# Substitutions in a minibinder against a Paraburkholderia copper-binding protein

The target was a four-helix bundle copper-binding protein from Paraburkholderia.

Target sequence: MNDADRCIEALDKCARACENCASACIAEGALPEMEKCIRLDLDCASLCRFTSAALARDTEFMRDFCDLCARICDSCADECGRHPPAHCQACSDACRACAEACRAL

Starting binder sequence: MNKFIENIFSGMRSAALEMGSKEEFKEYLEDLIKQTKNEDEKAILKILKDFFLANFDEYKEIKKLLS

All structures and binding effects described here were predicted by computation, and none was measured in a laboratory.

## E6S+Y59D+I62A+L66N

E6S+Y59D+I62A+L66N ranked worse than the starting design, which remained the parent. Binder E6 had formed a salt bridge with target R71, and binder Y59 a hydrogen bond with target D43. Binder I62 had rested on target L42, and binder L66 on target E35, I38 and R39. The mutant could not be placed reliably, perhaps because it gave up polar pairing and hydrophobic bulk at once.

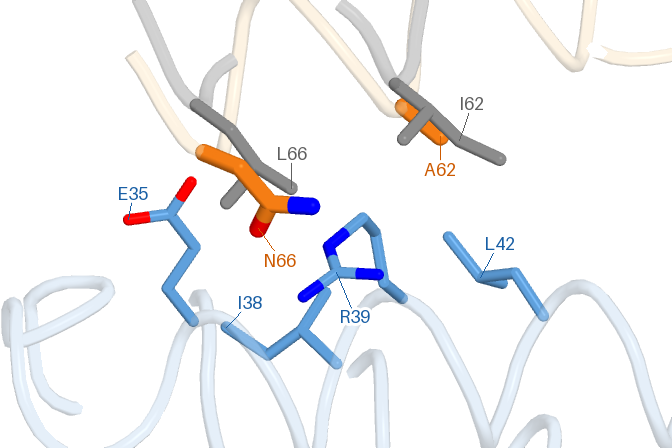
L66N and I62A overlaid on the parent's pose, with old side chains in gray, new ones in orange, and target E35, I38, R39 and L42 in blue. These views use one predicted model apiece and draw its polar contacts as dashes; the discussion ignores those that don't recur across predictions.

## M1K+F9L+R13H

M1K+F9L+R13H was predicted to diminish binding and was dropped. In the parent, binder M1 touched target D64, binder F9 sat against target L47, L68 and I72, and binder R13 paired with target D43. No dependable pose emerged. Leucine offers less surface than phenylalanine, and a mostly neutral histidine was probably a poor replacement for arginine in a salt bridge.

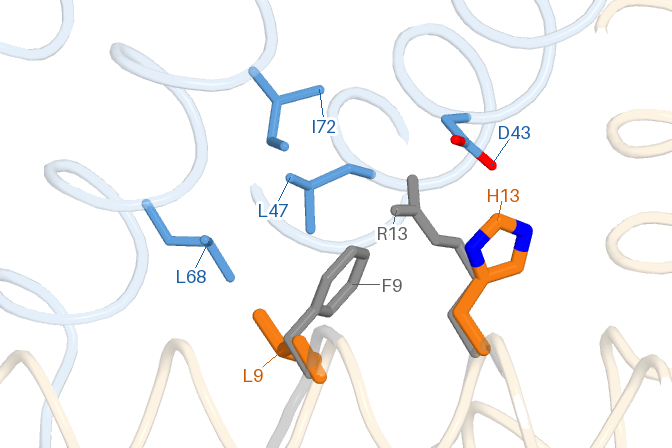
F9L and R13H overlaid on the parent's pose, with target D43, L47, L68 and I72.

## I44W+E58L

I44W+E58L was a poorer predicted binder, so the parent stayed. Binder I44 had leaned on target F61, while binder E58 formed a salt bridge with target R49 and lay near the like-charged target E19. Tryptophan may have been too bulky, or removing the bridge may have outweighed relieving the repulsion, but the mutant's placement was too uncertain to tell.

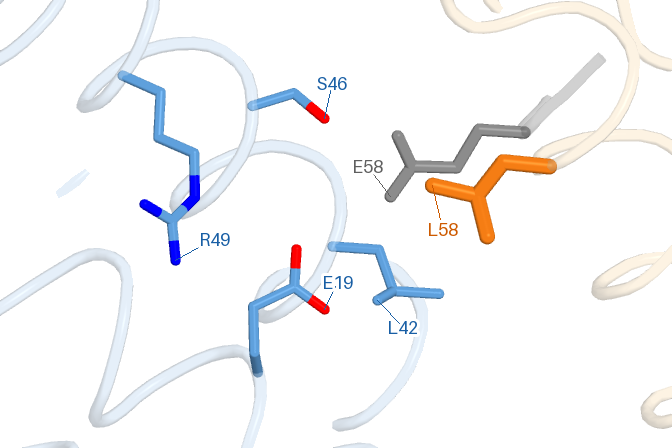
E58L with target E19, L42, S46 and R49.

## I47L+L66F

I47L+L66F was predicted to bind more tightly and became the parent. Both substitutions lay in the binder's third helix. Binder L47 kept contact with target F65 but not target F50. Binder F66 still met target E35 and I38, and exchanged target R39 for A30. The broad ring plausibly covered this partly hydrophobic patch better, although neither substitution was tested alone.

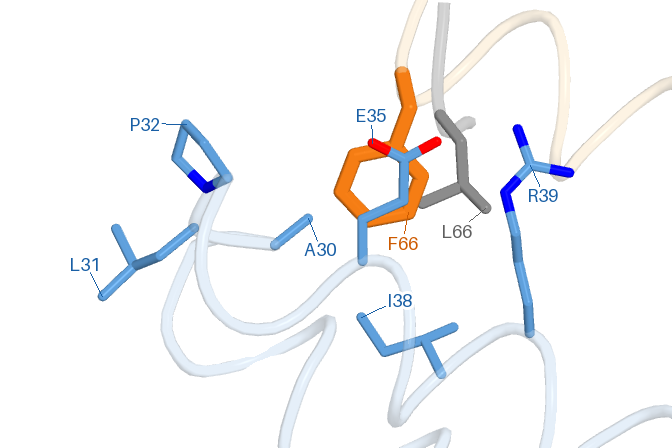
L66F with target A30, L31, P32, E35, I38 and R39.

## E6M+F66S

E6M+F66S gave a predicted loss and was discarded. Binder M6 lay against target L68, R71 and I72 but could not keep the salt bridge to that arginine. Binder S66 only grazed target E35, leaving target A30 and I38 without the ring's cover. The methionine's packing apparently did not make up for what was removed.

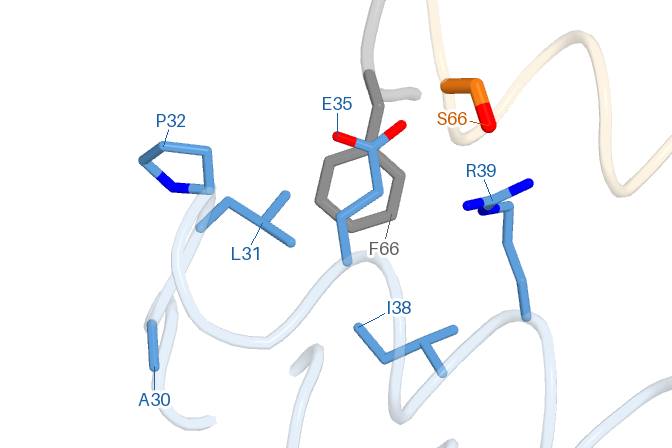
F66S with target A30, L31, P32, E35, I38 and R39.

## F9Q+F66L

F9Q+F66L ranked far worse and was not kept. Binder F9 had contacted target L68, and binder F66 target A30, E35 and I38. With both rings gone, no trustworthy complex was found. Leucine at binder position 66 had been compatible with the starting pose, which cast more suspicion on the polar glutamine facing a hydrophobic surface.

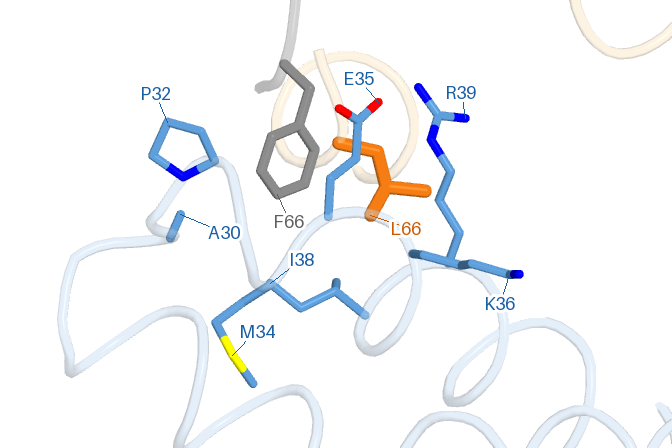
F66L overlaid on the parent's pose, with target A30, P32, M34, E35, K36, I38 and R39.

## R13D+A43V+L48E+L65R

R13D+A43V+L48E+L65R was predicted to bind much more weakly, leaving the parent unchanged. Binder R13 had paired with target D43, which an aspartate would tend to repel. Binder A43 had touched target F61, binder L48 target F65, and binder L65 target I26 and A30. The new pose was unresolved, but the charge reversal and the charges at nonpolar contacts were all plausible causes.

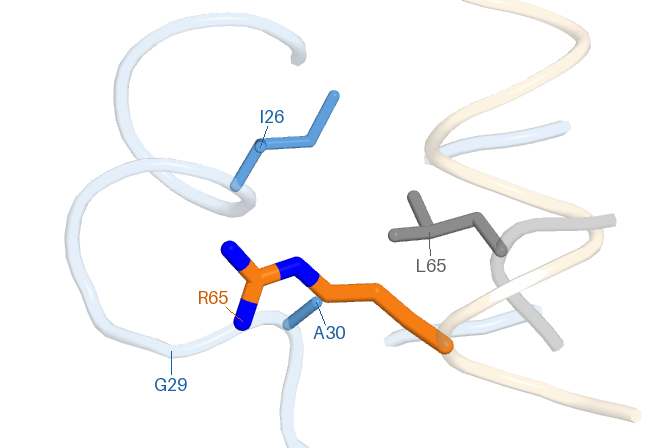
L65R with target I26, G29 and A30.

## N2S

N2S was predicted to boost binding and was carried forward. At the start of the binder's first helix, serine kept the hydrogen bond to target D67 while shedding asparagine's packing against it. Binder E6 gained contact with target L68, and binder R13 added packing against target D43. The smaller side chain may have let the helix settle more snugly.

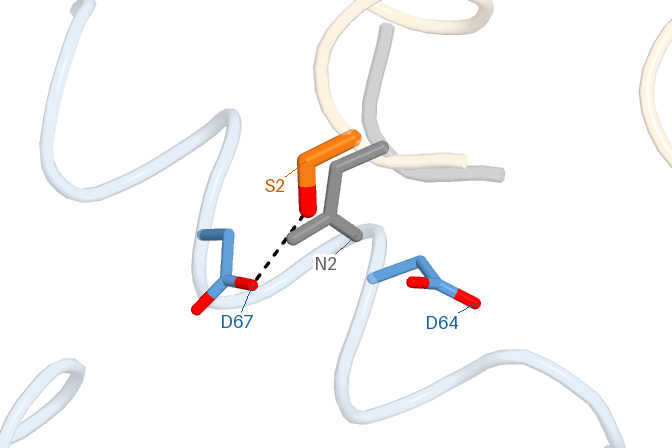
N2S with target D64 and D67.

## I44T+L47V+E58V

I44T+L47V+E58V produced a large predicted loss and was set aside. Binder T44 only brushed target F61 and D64, and binder V58 only brushed target L42 and S46, whereas their predecessors had rested against target F61 and L42, respectively. Binder V47 kept target F65 and added target F50, but binder S2 lost its hydrogen bond. Looser packing along the third helix was a likely explanation.

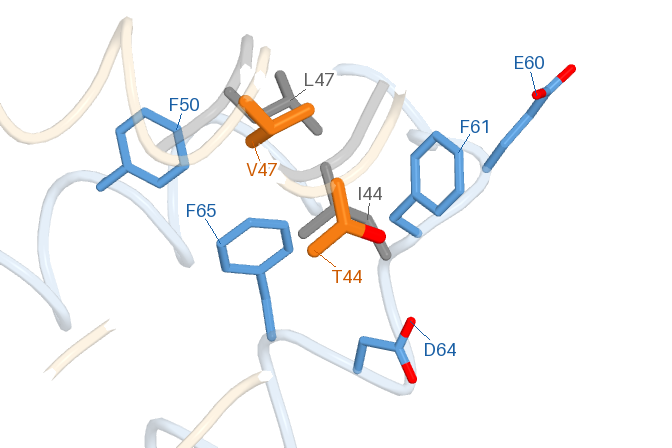
L47V and I44T with target F50, E60, F61, D64 and F65.

## D50E

D50E ranked about level with the parent and was not adopted. Binder D50 had made no steady contact, while the longer glutamate reached target F50. Binder E58 also gained a salt bridge to target R49, but binder S2 lost its hydrogen bond to target D67 and binder E6 its contact with target L68. These shifts may have cancelled out.

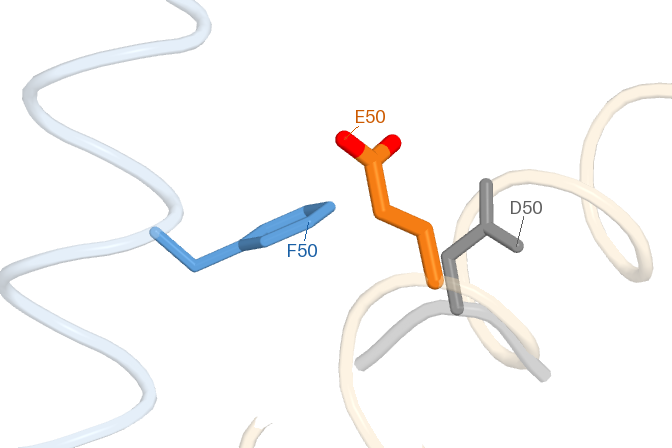
D50E with target F50.

## F51L+E58D+E61F

F51L+E58D+E61F was a better predicted binder and became the parent. Binder L51 retained target L47 and F50 but released S46, binder D58 still touched target L42, and the new binder F61 merely skimmed target I26. Elsewhere, binder F9 gained target D43 and L47, and binder L47 gained target F50, although some contacts disappeared, including the hydrogen bond from binder S2. A smaller residue at binder position 51 may have let its neighbors seat better, but its effect was not isolated.

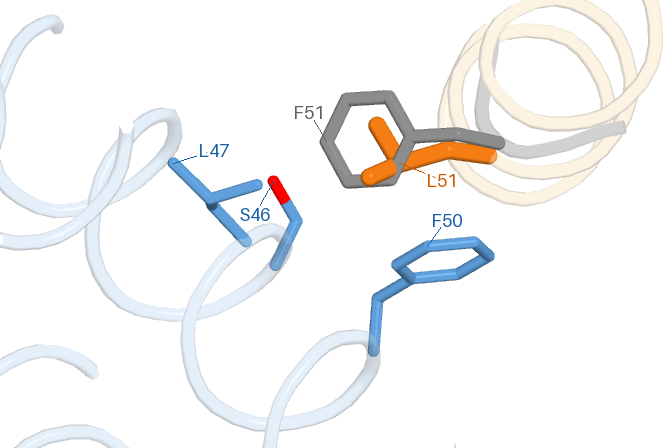
F51L with target S46, L47 and F50.

## E6G+L48E

E6G+L48E was predicted to diminish binding sharply and was dropped. Binder E6 had touched target L68 and paired with target R71, while binder L48 had lain against target F65. The mutant had no reliable binding geometry. Glycine removed the charged side chain and may have destabilized the helix, and glutamate probably suited the aromatic neighbor poorly.

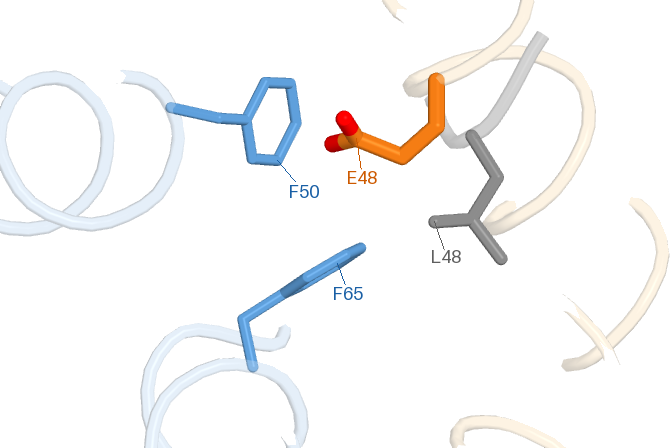
L48E overlaid on the parent's pose, with target F50 and F65.

## M1Q+S10F+N55S+I62F

M1Q+S10F+N55S+I62F gave a predicted gain and took over as the parent. Binder F10 reached target I72, where serine had had no steady partner. Binder I62 had contacted only target I38, but phenylalanine spread across target E35, I38, R39 and L42. Binder Q1 touched target D64 more lightly than methionine had, and binder position 55 stayed in marginal contact with target S46.

Binder S2 also gained a backbone hydrogen bond with target R71, while binder D58 and Y59 lost contact with target L42. The new rings seemed the likeliest contributors, since they could bury both hydrophobic side chains and the nonpolar stems of charged ones, but the substitutions were only assessed together.

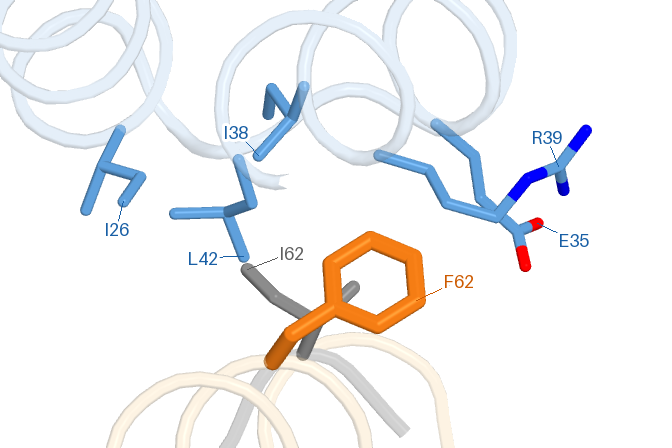
I62F with target I26, E35, I38, R39 and L42.

## I44V+L51K+F66I

I44V+L51K+F66I ranked far worse, and the parent was retained. Binder L51 had sat against target L47 and F50, where burying a lysine charge would be costly. The other substitutions shrank the side chains facing target F61 and target A30, E35 and I38. Any of these could have contributed, and no credible pose was available to distinguish them.

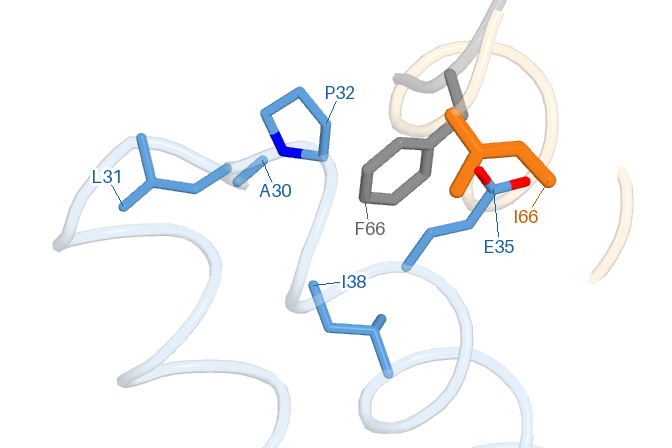
F66I overlaid on the parent's pose, with target A30, L31, P32, E35 and I38.

## A43S+S55L+F61E

A43S+S55L+F61E was a much poorer predicted binder and was discarded. Binder S43 still contacted target F61, binder L55 made fuller contact with target S46, and binder E61 lost the ring's faint touch on target I26. Binder S2 also lost its backbone hydrogen bond with target R71, and binder L51 parted from target L47. These modest changes did not readily explain so large a drop.

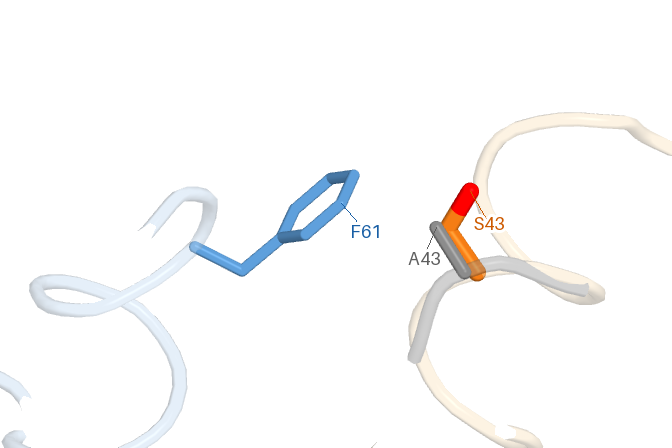
A43S with target F61.

## R13P+D50N+S55E+F66Q

R13P+D50N+S55E+F66Q was predicted to bind far more weakly and was not kept. Binder R13 had lain against target R39 and formed a salt bridge with target D43, while binder F66 covered target A30, E35 and I38. Binder D50 and S55 had made only glancing contacts. The mutant could not be positioned with confidence, possibly because proline disrupted the first helix and glutamine replaced a hydrophobic anchor.

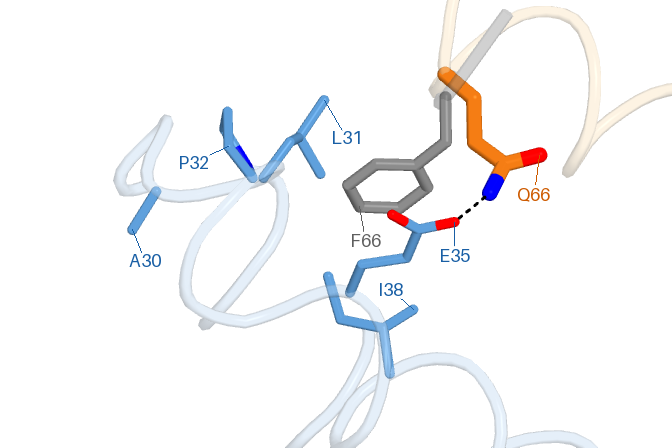
F66Q with target A30, L31, P32, E35 and I38.

## I5W+F9R+L51V+F66K

I5W+F9R+L51V+F66K gave a large predicted loss and was rejected. Binder I5 had fitted against target D64, F65 and L68, and binder F9 against target D43, L47, L68 and I72. No convincing pose remained. Tryptophan may have crowded its site, and valine may have fallen short of target L47 and F50. Positive charges in place of the rings at binder positions 9 and 66 probably matched their hydrophobic partners poorly.

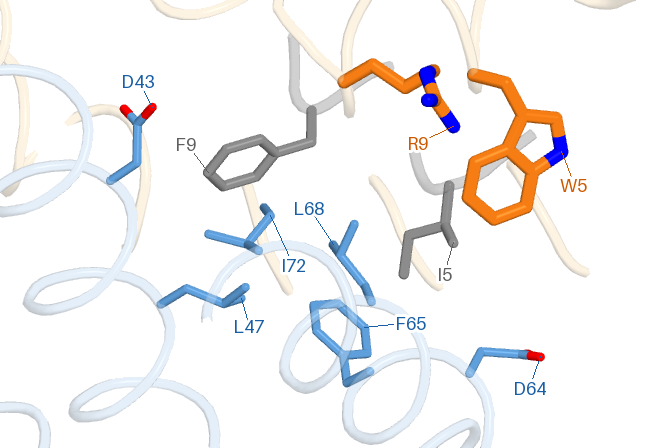
I5W and F9R overlaid on the parent's pose, with target D43, L47, D64, F65, L68 and I72.

## L47K+L51R+Y59L+F66Y

L47K+L51R+Y59L+F66Y ranked much worse and did not replace the parent. Binder L47 had touched target F50, T59 and F65, and binder L51 target L47 and F50, so both new charges would have faced a largely nonpolar surface. Binder L59 also lacked the hydroxyl for a hydrogen bond to target D43. With these liabilities and an uncertain pose, little could be concluded about tyrosine at binder position 66.

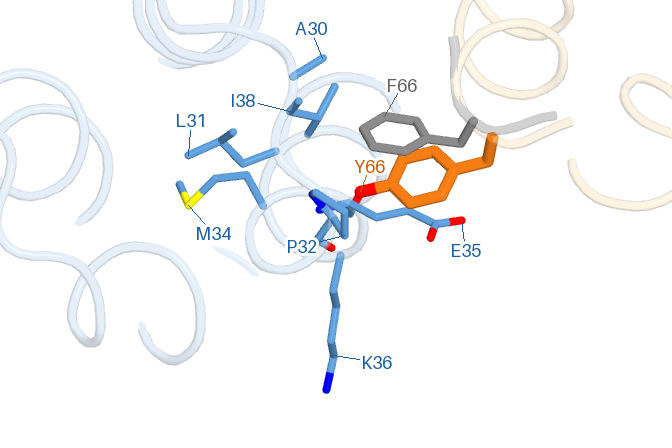
F66Y overlaid on the parent's pose, with target A30, L31, P32, M34, E35, K36 and I38.

## I5L+L29I

I5L+L29I left predicted binding essentially unchanged, and the parent stayed. Binder L5 met target D64, F65 and L68 just as isoleucine had, and binder position 29, in the second helix, had no steady target contact either way. Binder S2 lost its backbone hydrogen bond with target R71 and binder E6 its packing there, with little apparent net cost.

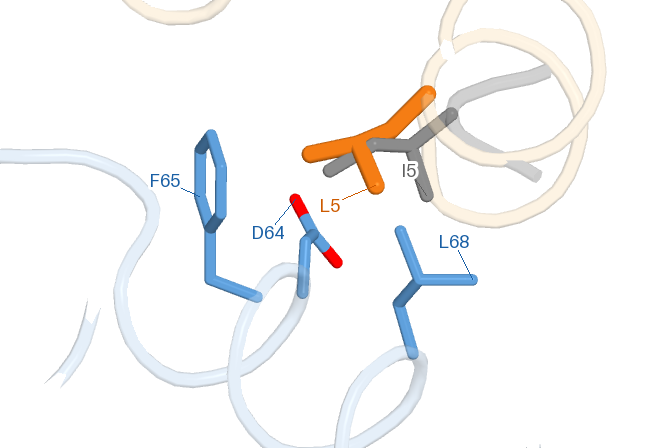
I5L with target D64, F65 and L68.

## The final design

The best design was N2S+I47L+L66F+F51L+E58D+E61F+M1Q+S10F+N55S+I62F. It ranked far better than the start, and its interface was predicted with confidence.

Final binder sequence: QSKFIENIFFGMRSAALEMGSKEEFKEYLEDLIKQTKNEDEKAILKLLKDLFLASFDDYKFFKKLFS

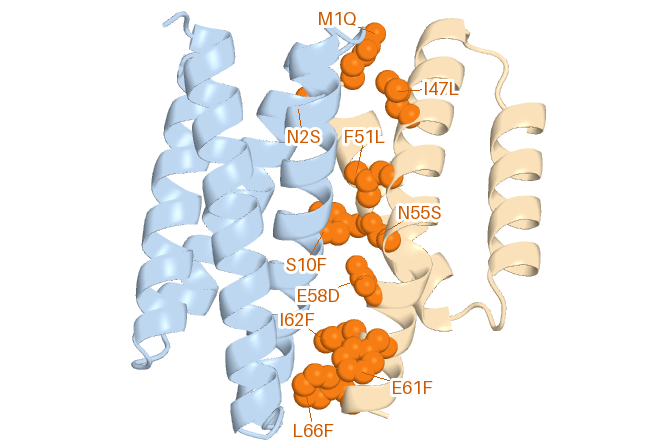
The final complex, with the target in pale blue, the binder in pale orange, and side chains that differ from the start as orange spheres.

## What the predictions favored against this target

The predictions favored broad hydrophobic coverage by the binder's first and third helices. On the first, binder position 5 accepted isoleucine or leucine against target F65 and L68, while the rings of binder F9 and F10 together covered target L47, L68 and I72. On the third, binder A43 and I44 met target F61, and leucines at binder positions 47, 48 and 51 covered target L47, F50 and F65. Farther along, binder F62 and F66 supplied aromatic bulk around target I38, with binder L65 against target I26.

The favored polar partners were binder E6 for target R71, binder R13 and Y59 for target D43, and a small hydrogen-bonding serine at binder position 2. That serine was the only predicted gain isolated by a single substitution, so the other preferences were inferred from combinations.

The predictions argued against charged side chains at binder positions 9, 47, 48, 51, 65 and 66, against shrinking binder F9, I44 or F66, and against glycine or proline within the first helix. Mutants that removed the acidic partner of target R71 or the basic partner of target D43 also consistently ranked worse.